Antibody Fv design against a bacterial DUF507 family protein

The starting design is an antibody Fv that sits against helices and a connecting loop of a bacterial DUF507 family protein, mostly through its light chain. All structures and binding outcomes described here come from computational prediction, not measurement.

Target sequence: MRVPKGWISVLAKEIIKGLCEKKLVDLNKPEEEVVRSTDKLILDELMAEDIINKEVREMLSEYDTQIERGNLDYRRLFELTKRKLVRERDIIL

Starting design: VH: QVQLQQPGTDLVKPGASVKLSCKASGYISADDPIHWVKQRPGQGLEWIGNINLYNGKINQNEKFKNKATLTVDKSSSTAYMHLSSLTSEDSAVYYCAIYEGDDDYWGQGTTLTVSS VL: DIVMTQSQKFMSTSVGDRVSVTCKASQNILSHLAWYQQKPGQSPKALIYSANDRTSGVPDRFTGSGSGTDFTLTISDVQSEDLTEYFCEQRLLIPYTFGGGTKLEIK

Backbone model:
């Protein structure tokens, strides 16, 4: 995950606070409940890339010995494999 | 658009050495090495190795370890392949190529003839 | 080294036909397979990378398929300019290796 999880909670709180102060939304639930839901939405989106990255690493792990020897272009293969997987699953990153 | 320029022919005697050139023009990513490929008539294609134009990193086919030496001149964007101790088995077309994203670029090839 | 085998060296076909060129890898290469076309006296031209992704400017009649060890280049609605030679290449492990080639010729 690219950002610390504690930052996501701060970000979610600031977003909801800002929207309410600008009267762009009316909450029909307690602010803390809306902040927790927003926190979860942001986390789930950020974790989608982490899940894909982990899966690509697992697919390439069969070649760990060759990776250590420098017998493959890991960066290029990772990006190509990731691109194909993202396209096949219709994920937006 | 990337272009790779190679001399068309070279004629050399057995036992000599030759230095083949591949001049790149246009934008080339620092992540895209120049590849060298050998093609003998009726024998298909053989990957010799690659070299990064910016940092000089080399990956090479062990088969060519004692035959081919890859270098770059970064200031002229030119990759070189030095072939030593030439024999008739070194007579071939030698290509340079770049694999870039969803495109590739190939030079026109240098036809090397080692006369016996 | 990974051996790439194109079992048919020659294939006969006609303009308008559908033809499939096959390539087998000696071990799993995931989807890291390229297809090349080479006309006489010319440099190779990449048609397909990553097993099934067309390079820019390649007509839709060229389709790549397969993964693991078994790969296919399919040419639908064969044109006269397609009657030439095709090679596969694995791009997973150094040294990269090519198939022996398949020449398409008129029936």
């Amino acid at each position: 995950m690219r950002v610390p999880k504690g930052w996501i909670s701060v970000l979610a709180k600031e977003i909801i606070k800002g929207l309410c102060e600008k009267k762009l939304v009316d909450l029909n639930k307690p602010e803390e409940e809306v902040v927790r839901s927003t926190d979860k939405l942001i986390l789930d989106e950020l974790m989608a890339e982490d899940i894909i990255n982990k899966e690509v690493r697992e697919m390439l792990s069969e070649y760990d010995t060759q990776i250590e020897r420098g017998n493959l272009d890991y960066r290029r293969l990772f990006e190509l494999t990731k691109r194909k997987l993202v396209r096949e699953r219709d994920i937006i990153l | 658009q990337v272009q790779l320029q190679q001399p068309g022919t070279d004629l050399v005697k057995p036992g000599a050495s030759v230095k083949l050139s591949c001049k790149a023009s246009g934008y080339i990513s620092a992540d895209d090495p120049i590849h060298w490929v050998k093609q003998r008539p009726g024998q298909g294609l053989e990957w010799i190795g690659n070299i990064n134009l910016y940092n000089g990193k080399i990956n090479q086919n062990e088969k060519f370890k004692n035959k081919a030496t890859l270098t770059v001149d970064k200031s002229s964007s030119t990759a070189y392949m030095h072939l030593s101790s030439l024999t008739s088995e070194d007579s071939a077309v030698y290509y340079c190529a770049i694999y870039e994203g969803d495109d590739d670029y190939w030079g026109q090839g240098t036809t090397l003839t080692v006369s016996s | 080294d990974i051996v790439m085998t194109q079992s048919q060296k020659f294939m006969s076909t006609s303009v308008g036909d559908r033809v499939s060129v096959t390539c087998k890898a000696s071990q799993n290469i995931l989807s890291h397979l390229a297809w090349y076309q080479q006309k006489p006296g010319q440099s190779p031209k990449a048609l397909i990378y990553s097993a099934n992704d067309r390079t820019s400017g390649v007509p839709d009649r060229f389709t790549g398929s397969g993964s693991g060890t078994d790969f296919t280049l399919t040419i639908s609605d064969v044109q006269s300019e397609d009657l030439t030679e095709y090679f596969c290449e694995q791009r997973l492990l150094i040294p990269y290796t090519f198939g022996g080639g398949t020449k398409l010729e008129i029936k």

Residues are numbered sequentially along each chain, not by an antibody scheme. In CDR-L1, light-chain N28 and L30 meet target Y63, S31 lies against target K84, and H32 touches target L77 and hydrogen bonds to T81. In CDR-L2, light-chain S50, N52 and D53 make polar contacts with target K84, and D53 also pairs with R87.

In CDR-L3, light-chain L92, L93 and I94 cover target Y63, Q66, N71, L72 and L77, while light-chain R91 sits near the like charge of target R76. Heavy-chain D31 forms a salt bridge with target R75. The starting design is the first running best.

Round 1 makes the light-chain change L30E in CDR-L1, which is expected to reduce affinity. The leucine packs against target Y63, whereas the glutamate variant cannot be placed with confidence. A carboxylate may be a poor fit beside an aromatic ring and the acidic target E62, though no reliable pose confirms this. Leucine stays.

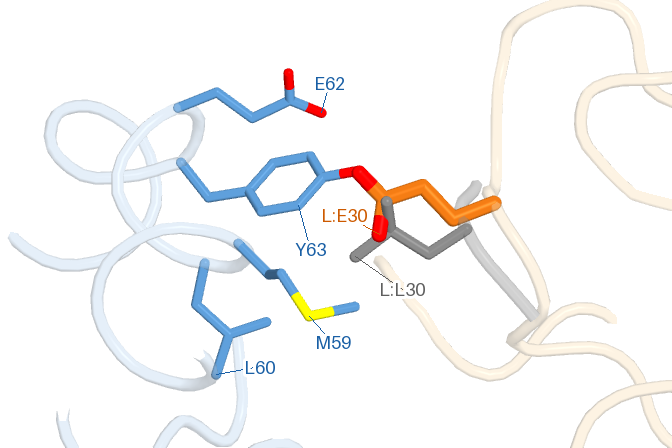
Light-chain L30E beside target M59, L60, E62 and Y63, with the old side chain in gray, the new one in orange and target residues in blue. Each close-up shows one of several predicted models, with close polar atoms joined by dashes; the description keeps to bonds found in a majority of the models.

Round 2 tries heavy-chain D31E in CDR-H1, and the design ranks about level with the running best. Both acids form a salt bridge with target R75, whose flexible side chain can probably accommodate either length. The aspartate is kept.

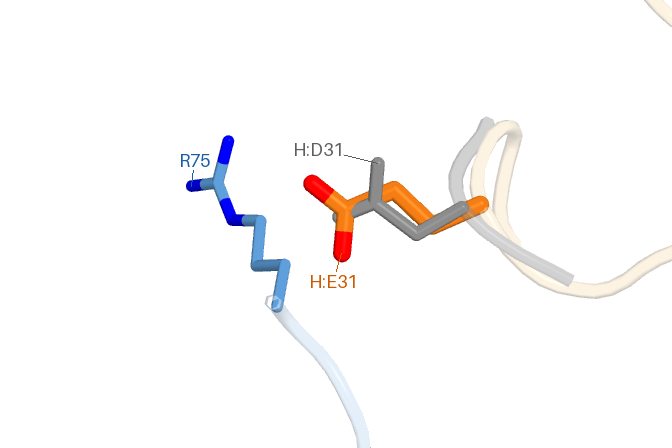
Heavy-chain D31E with target R75.

In round 3, light-chain L93N in CDR-L3 gives a far lower predicted affinity. The leucine rests against target Q66 and L72, and with asparagine the model finds no dependable binding arrangement. The two side chains are similar in size, so the likely cause is polarity, since an amide is costly to bury against a leucine. The change is dropped.

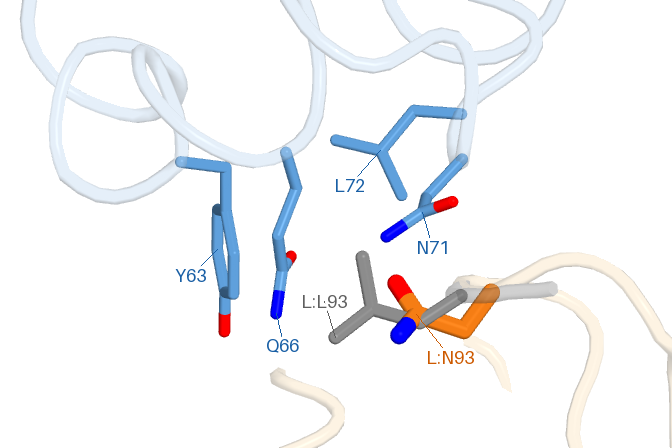
Light-chain L93N among target Y63, Q66, N71 and L72.

Round 4 combines light-chain L30Q and S31F, and the pair is predicted to stabilize the complex. Light-chain Q30 keeps the packing on target Y63 and adds a hydrogen bond to the backbone of target M59. Where the serine touches target K84, the phenylalanine spans both T81 and K84. Elsewhere, heavy-chain E100 gains a salt bridge with target R76, light-chain S50 packs against target K84, and light-chain H32 loses its hydrogen bond to target T81.

A neutral amide can donate a hydrogen bond to a backbone carbonyl, as glutamate cannot, and an aromatic ring suits the hydrocarbon stem of a lysine. Either could matter, and neither is tested alone. Both changes enter the running best.

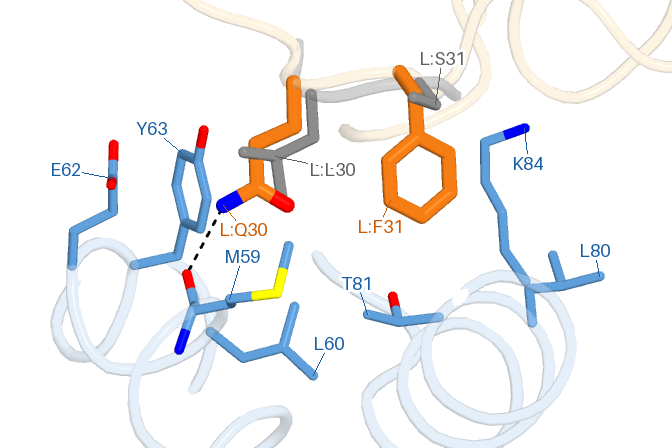
Light-chain L30Q and S31F with target M59, Y63, T81 and K84.

Round 5 applies light-chain Q30I and F31G, and the result is far inferior by the score. The isoleucine only grazes target M59, L60 and Y63, without the glutamine's hydrogen bond, and the glycine makes no lasting contact where the ring covered target T81 and K84. Light-chain H32 recovers its bond to target T81, but heavy-chain E100 loses its salt bridge and light-chain R91 a backbone hydrogen bond, both with target R76. Thinner contact along CDR-L1 probably explains the fall, though it cannot be assigned to one change. Light-chain Q30 and F31 remain.

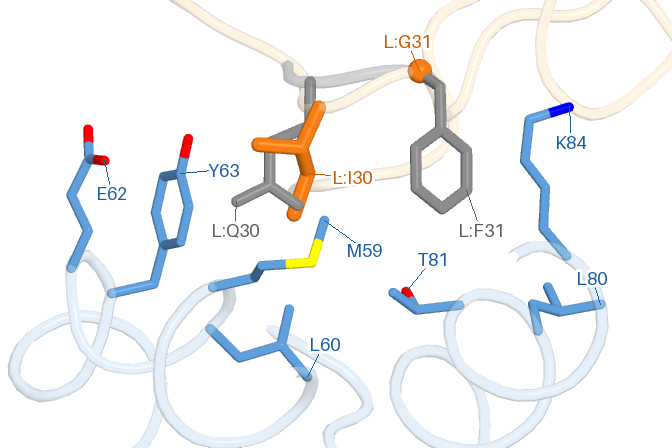
Light-chain Q30I and F31G with target M59, L60, Y63, T81 and K84.

Round 6 introduces heavy-chain G101L in CDR-H3, which is expected to enhance affinity. The glycine has no persistent contact, while the leucine settles against target R76, E79, L80 and R83. Although most of these residues are charged, their hydrocarbon stems and L80 offer a nonpolar surface, and covering it is the likely benefit.

Heavy-chain Y99 also gains a backbone hydrogen bond to target R76. The advance comes despite the loss of the heavy-chain E100 salt bridge and light-chain R91 backbone bond to that arginine, and of light-chain S50 packing on target K84. The leucine is carried forward.

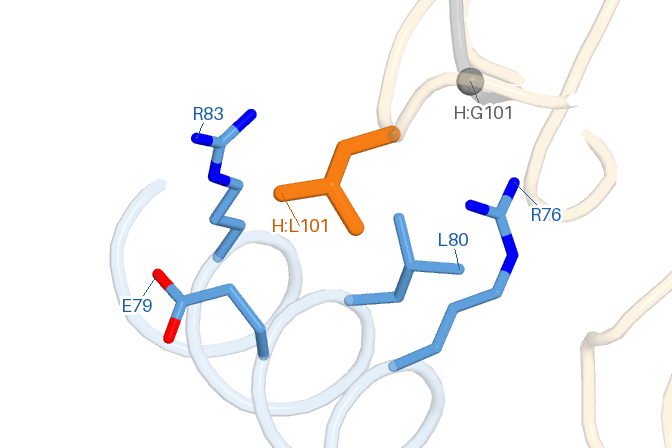
Heavy-chain G101L with target R76, E79, L80 and R83.

With light-chain N52D in CDR-L2, round 7 leaves predicted affinity essentially unchanged. A hydrogen bond to target K84 becomes a salt bridge. The extra charge may add little because light-chain D53 already pairs with that lysine and the acidic target E88 is nearby. Asparagine stays.

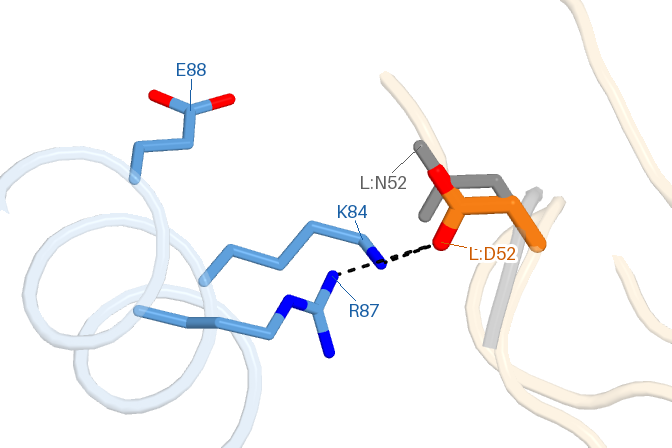
Light-chain N52D with target K84, R87 and E88.

Round 8 tests light-chain S50V, also in CDR-L2, and it ranks alongside the running best. Valine keeps the backbone hydrogen bond to target K84 and adds packing on L80 and K84, while light-chain F31 reaches target M59. However, light-chain D53 loses its salt bridge to target K84, so gains and losses may cancel. Serine is retained.

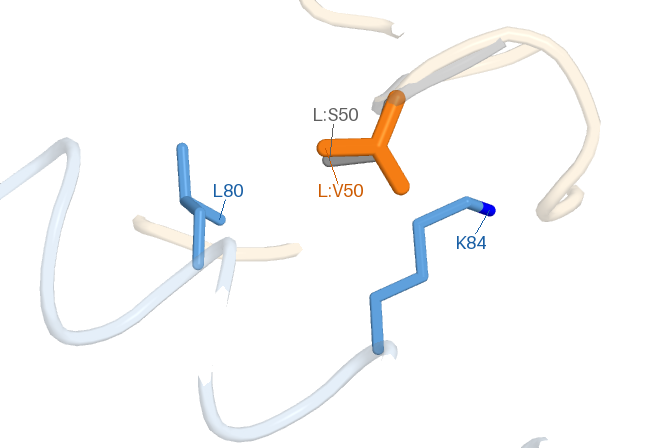
Light-chain S50V with target L80 and K84.

Round 9 makes light-chain I94Y in CDR-L3, and the design ranks higher. Both residues pack on target N71 and share a backbone-to-backbone hydrogen bond with it, but tyrosine also reaches target L72. Light-chain L92 picks up packing on target L77 as well. The broader ring appears to cover more of the target's loop without disturbing the backbone pairing. Tyrosine joins the running best.

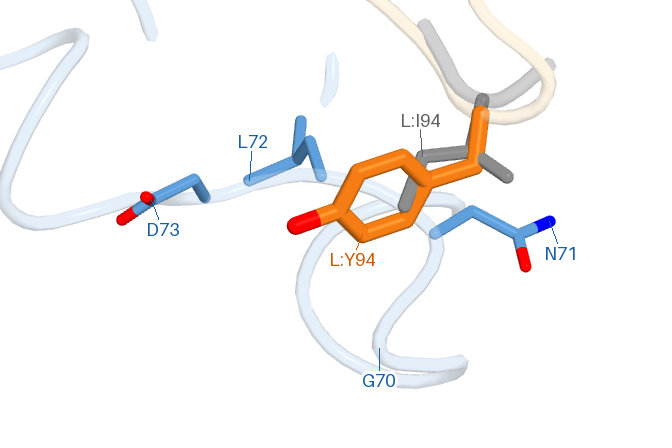
Light-chain I94Y beside target G70, N71, L72 and D73.

In round 10, heavy-chain Y99T in CDR-H3 has no clear effect on predicted affinity. The backbone hydrogen bond to target R76 persists, the threonine packs against that arginine, and light-chain Y49 gains a hydrogen bond to target R83. The ring seems dispensable, as fits a contact made through the backbone. The change is not adopted.

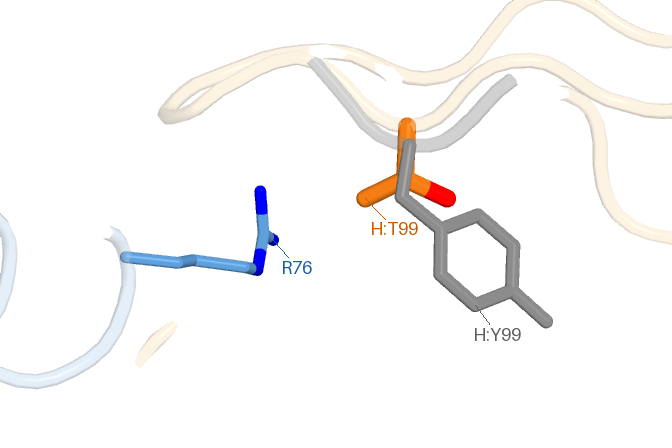
Heavy-chain Y99T with target R76.

Round 11 pairs heavy-chain E100G with light-chain H32F, and the result is equivalent by the score. Glycine keeps the glutamate's backbone hydrogen bond to target R76. Phenylalanine extends the histidine's contact with target L77 to L60 and L80, a natural nonpolar match. Meanwhile, light-chain Q30 trades its hydrogen bond to target M59 for one to Y63, light-chain N28 loses its backbone bond to target Y63, and light-chain L92 leaves target L77. Contacts appear to be redistributed with no net gain, and neither change is kept.

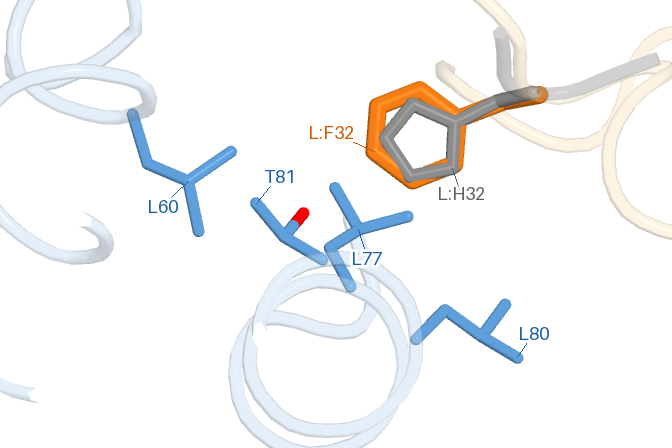
Light-chain H32F with target L60, L77, L80 and T81.

Round 12 tries heavy-chain D102E in CDR-H3, which is predicted to leave the complex about as stable as before. The aspartate pairs with target R83, and the longer glutamate reaches R87 too. Heavy-chain L101 loses its packing on target R83, which may offset the added salt bridge. Aspartate stays.

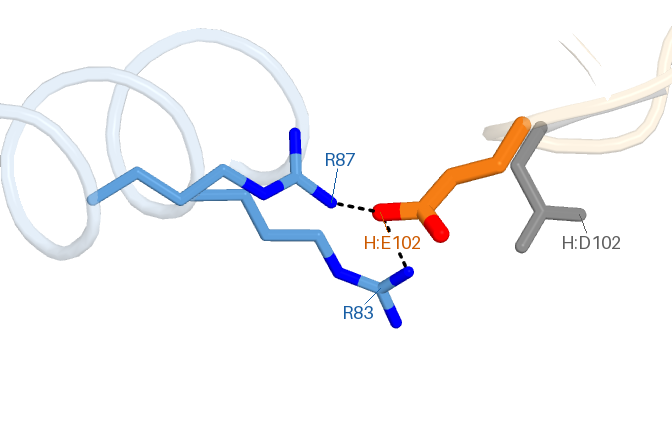
Heavy-chain D102E with target R83 and R87.

Round 13 takes light-chain H32F alone, and predicted affinity holds steady. The ring again spreads from target L77 to L60 and L80, and light-chain Q30 bonds to target Y63. Again, light-chain N28 loses its bond to target Y63 and light-chain L92 its packing on target L77. The phenylalanine seems to gain contact at its neighbors' expense. Comparison with round 11 also suggests that the heavy-chain E100 side chain adds little. Histidine is retained.

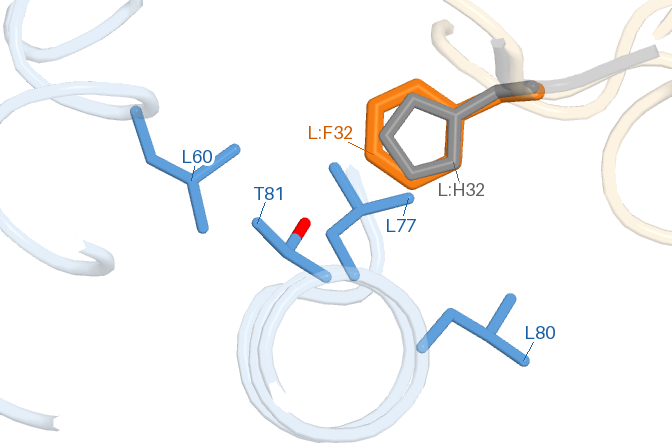
Light-chain H32F with target L60, L77, L80 and T81.

Light-chain L92V in CDR-L3, the change in round 14, ranks much the same as the running best. Valine packs on target Y63 and L77 just as leucine does, suggesting that a smaller nonpolar group suffices. Light-chain N28 gains a hydrogen bond to target E62, and light-chain Y94 a backbone bond to target N71, and the contacts do not reveal why these bring no benefit. Leucine stays.

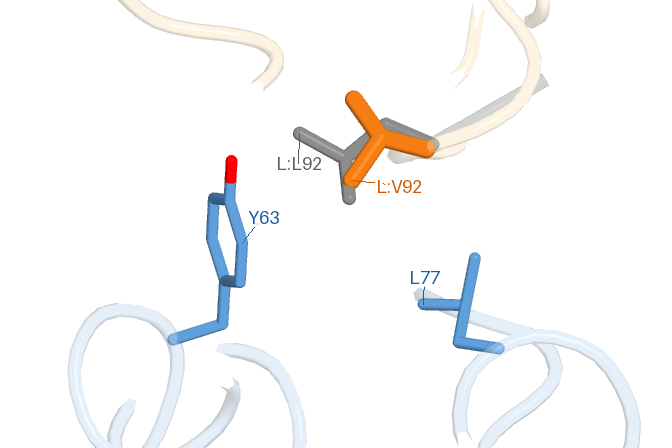
Light-chain L92V with target Y63 and L77.

Round 15 makes heavy-chain D102L, which is expected to leave affinity about where it is. The salt bridge with target R83 gives way to packing on the same arginine, and heavy-chain L101 loses its own contact there. With aspartate, glutamate and leucine all comparable, charge at this position looks optional. The running best is unchanged.

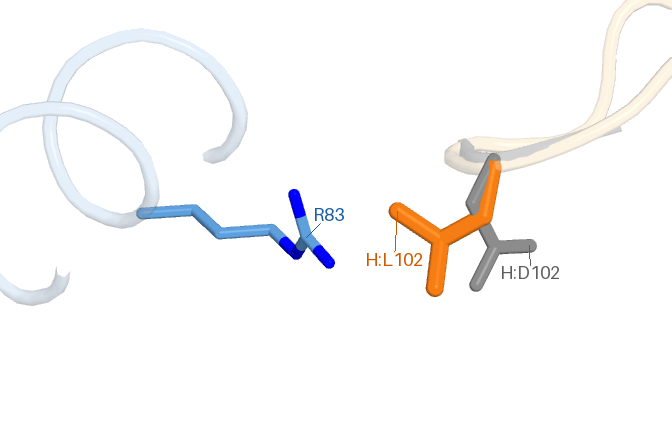
Heavy-chain D102L with target R83.

Round 16 combines heavy-chain N55S in CDR-H2 with heavy-chain D102E, and the design is neither superior nor inferior by the score. Neither residue at heavy-chain position 55 holds a contact with the target. The glutamate again extends the pairing with target R83 to R87, this time with no loss of heavy-chain L101 packing. That weakens the trade-off explanation for round 12 and suggests that the extra salt bridge is simply worth little. Both changes are set aside.

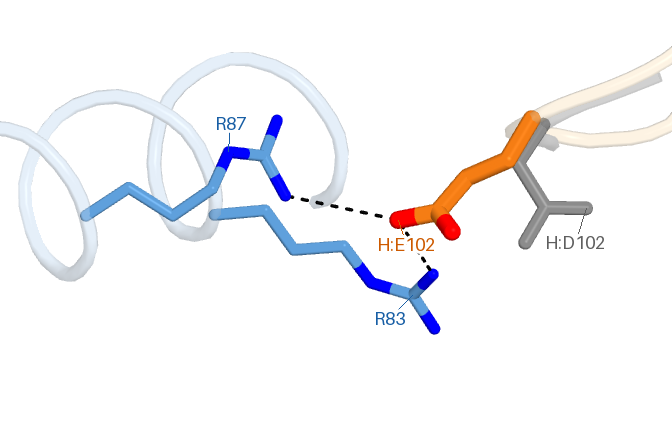
Heavy-chain D102E with target R83 and R87.

Round 17 tests light-chain D53P in CDR-L2, and predicted affinity is about the same. The aspartate's salt bridges to target K84 and R87 disappear, and proline only brushes R87. Such pairs may contribute little when water competes for both charges. Aspartate is kept.

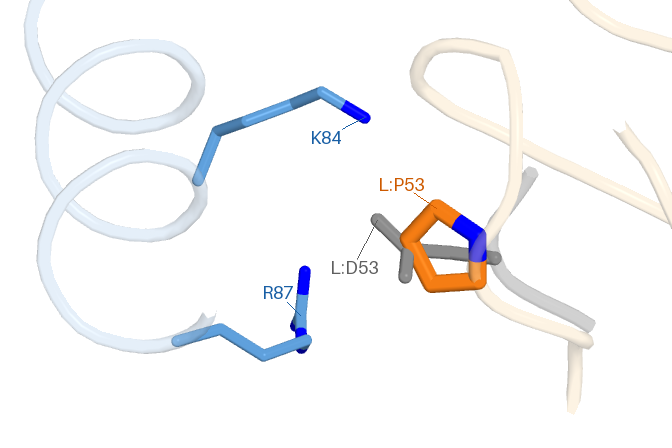
Light-chain D53P with target K84 and R87.

The best design overall is the one from round 9, carrying light-chain L30Q, S31F and I94Y and heavy-chain G101L. It ranks far higher than the starting design, and its interface is predicted with moderate confidence.

Final design: VH: QVQLQQPGTDLVKPGASVKLSCKASGYISADDPIHWVKQRPGQGLEWIGNINLYNGKINQNEKFKNKATLTVDKSSSTAYMHLSSLTSEDSAVYYCAIYELDDDYWGQGTTLTVSS VL: DIVMTQSQKFMSTSVGDRVSVTCKASQNIQFHLAWYQQKPGQSPKALIYSANDRTSGVPDRFTGSGSGTDFTLTISDVQSEDLTEYFCEQRLLYPYTFGGGTKLEIK

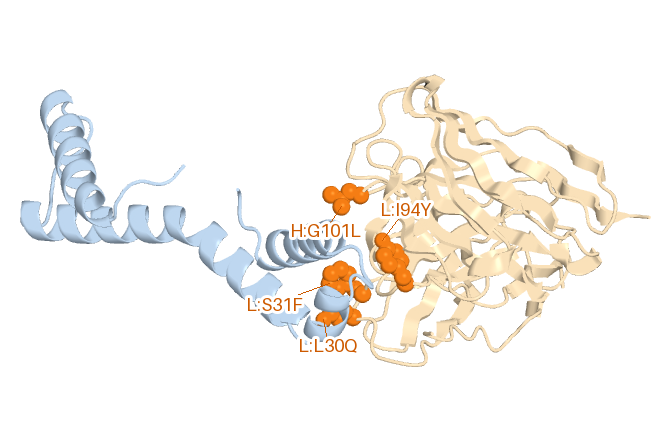
The whole final complex, with the target in pale blue, the binder in pale orange and the side chains that differ from the start as orange spheres.

For this target, the predictions favor covering nonpolar surface, including the stems of charged residues. They favor leucine at heavy-chain position 101 against target E79, L80 and R83, leucine at light-chain position 93 against target Q66 and L72, and tyrosine at light-chain position 94 over target N71 and L72. They also favor glutamine and phenylalanine at light-chain positions 30 and 31, supported only as a pair, spanning target M59, Y63, T81 and K84. Light-chain position 92 accepts leucine or valine against target Y63 and L77.

The predictions disfavor glutamate at light-chain position 30, asparagine at 93, and isoleucine with glycine at 30 and 31. Heavy-chain positions 99 and 100 hold target R76 through the backbone and tolerate smaller side chains. Although the site is rich in arginine and lysine, adding or removing salt bridges at light-chain positions 52 and 53 or heavy-chain position 102 makes little predicted difference, so well-fitted packing is the more promising route.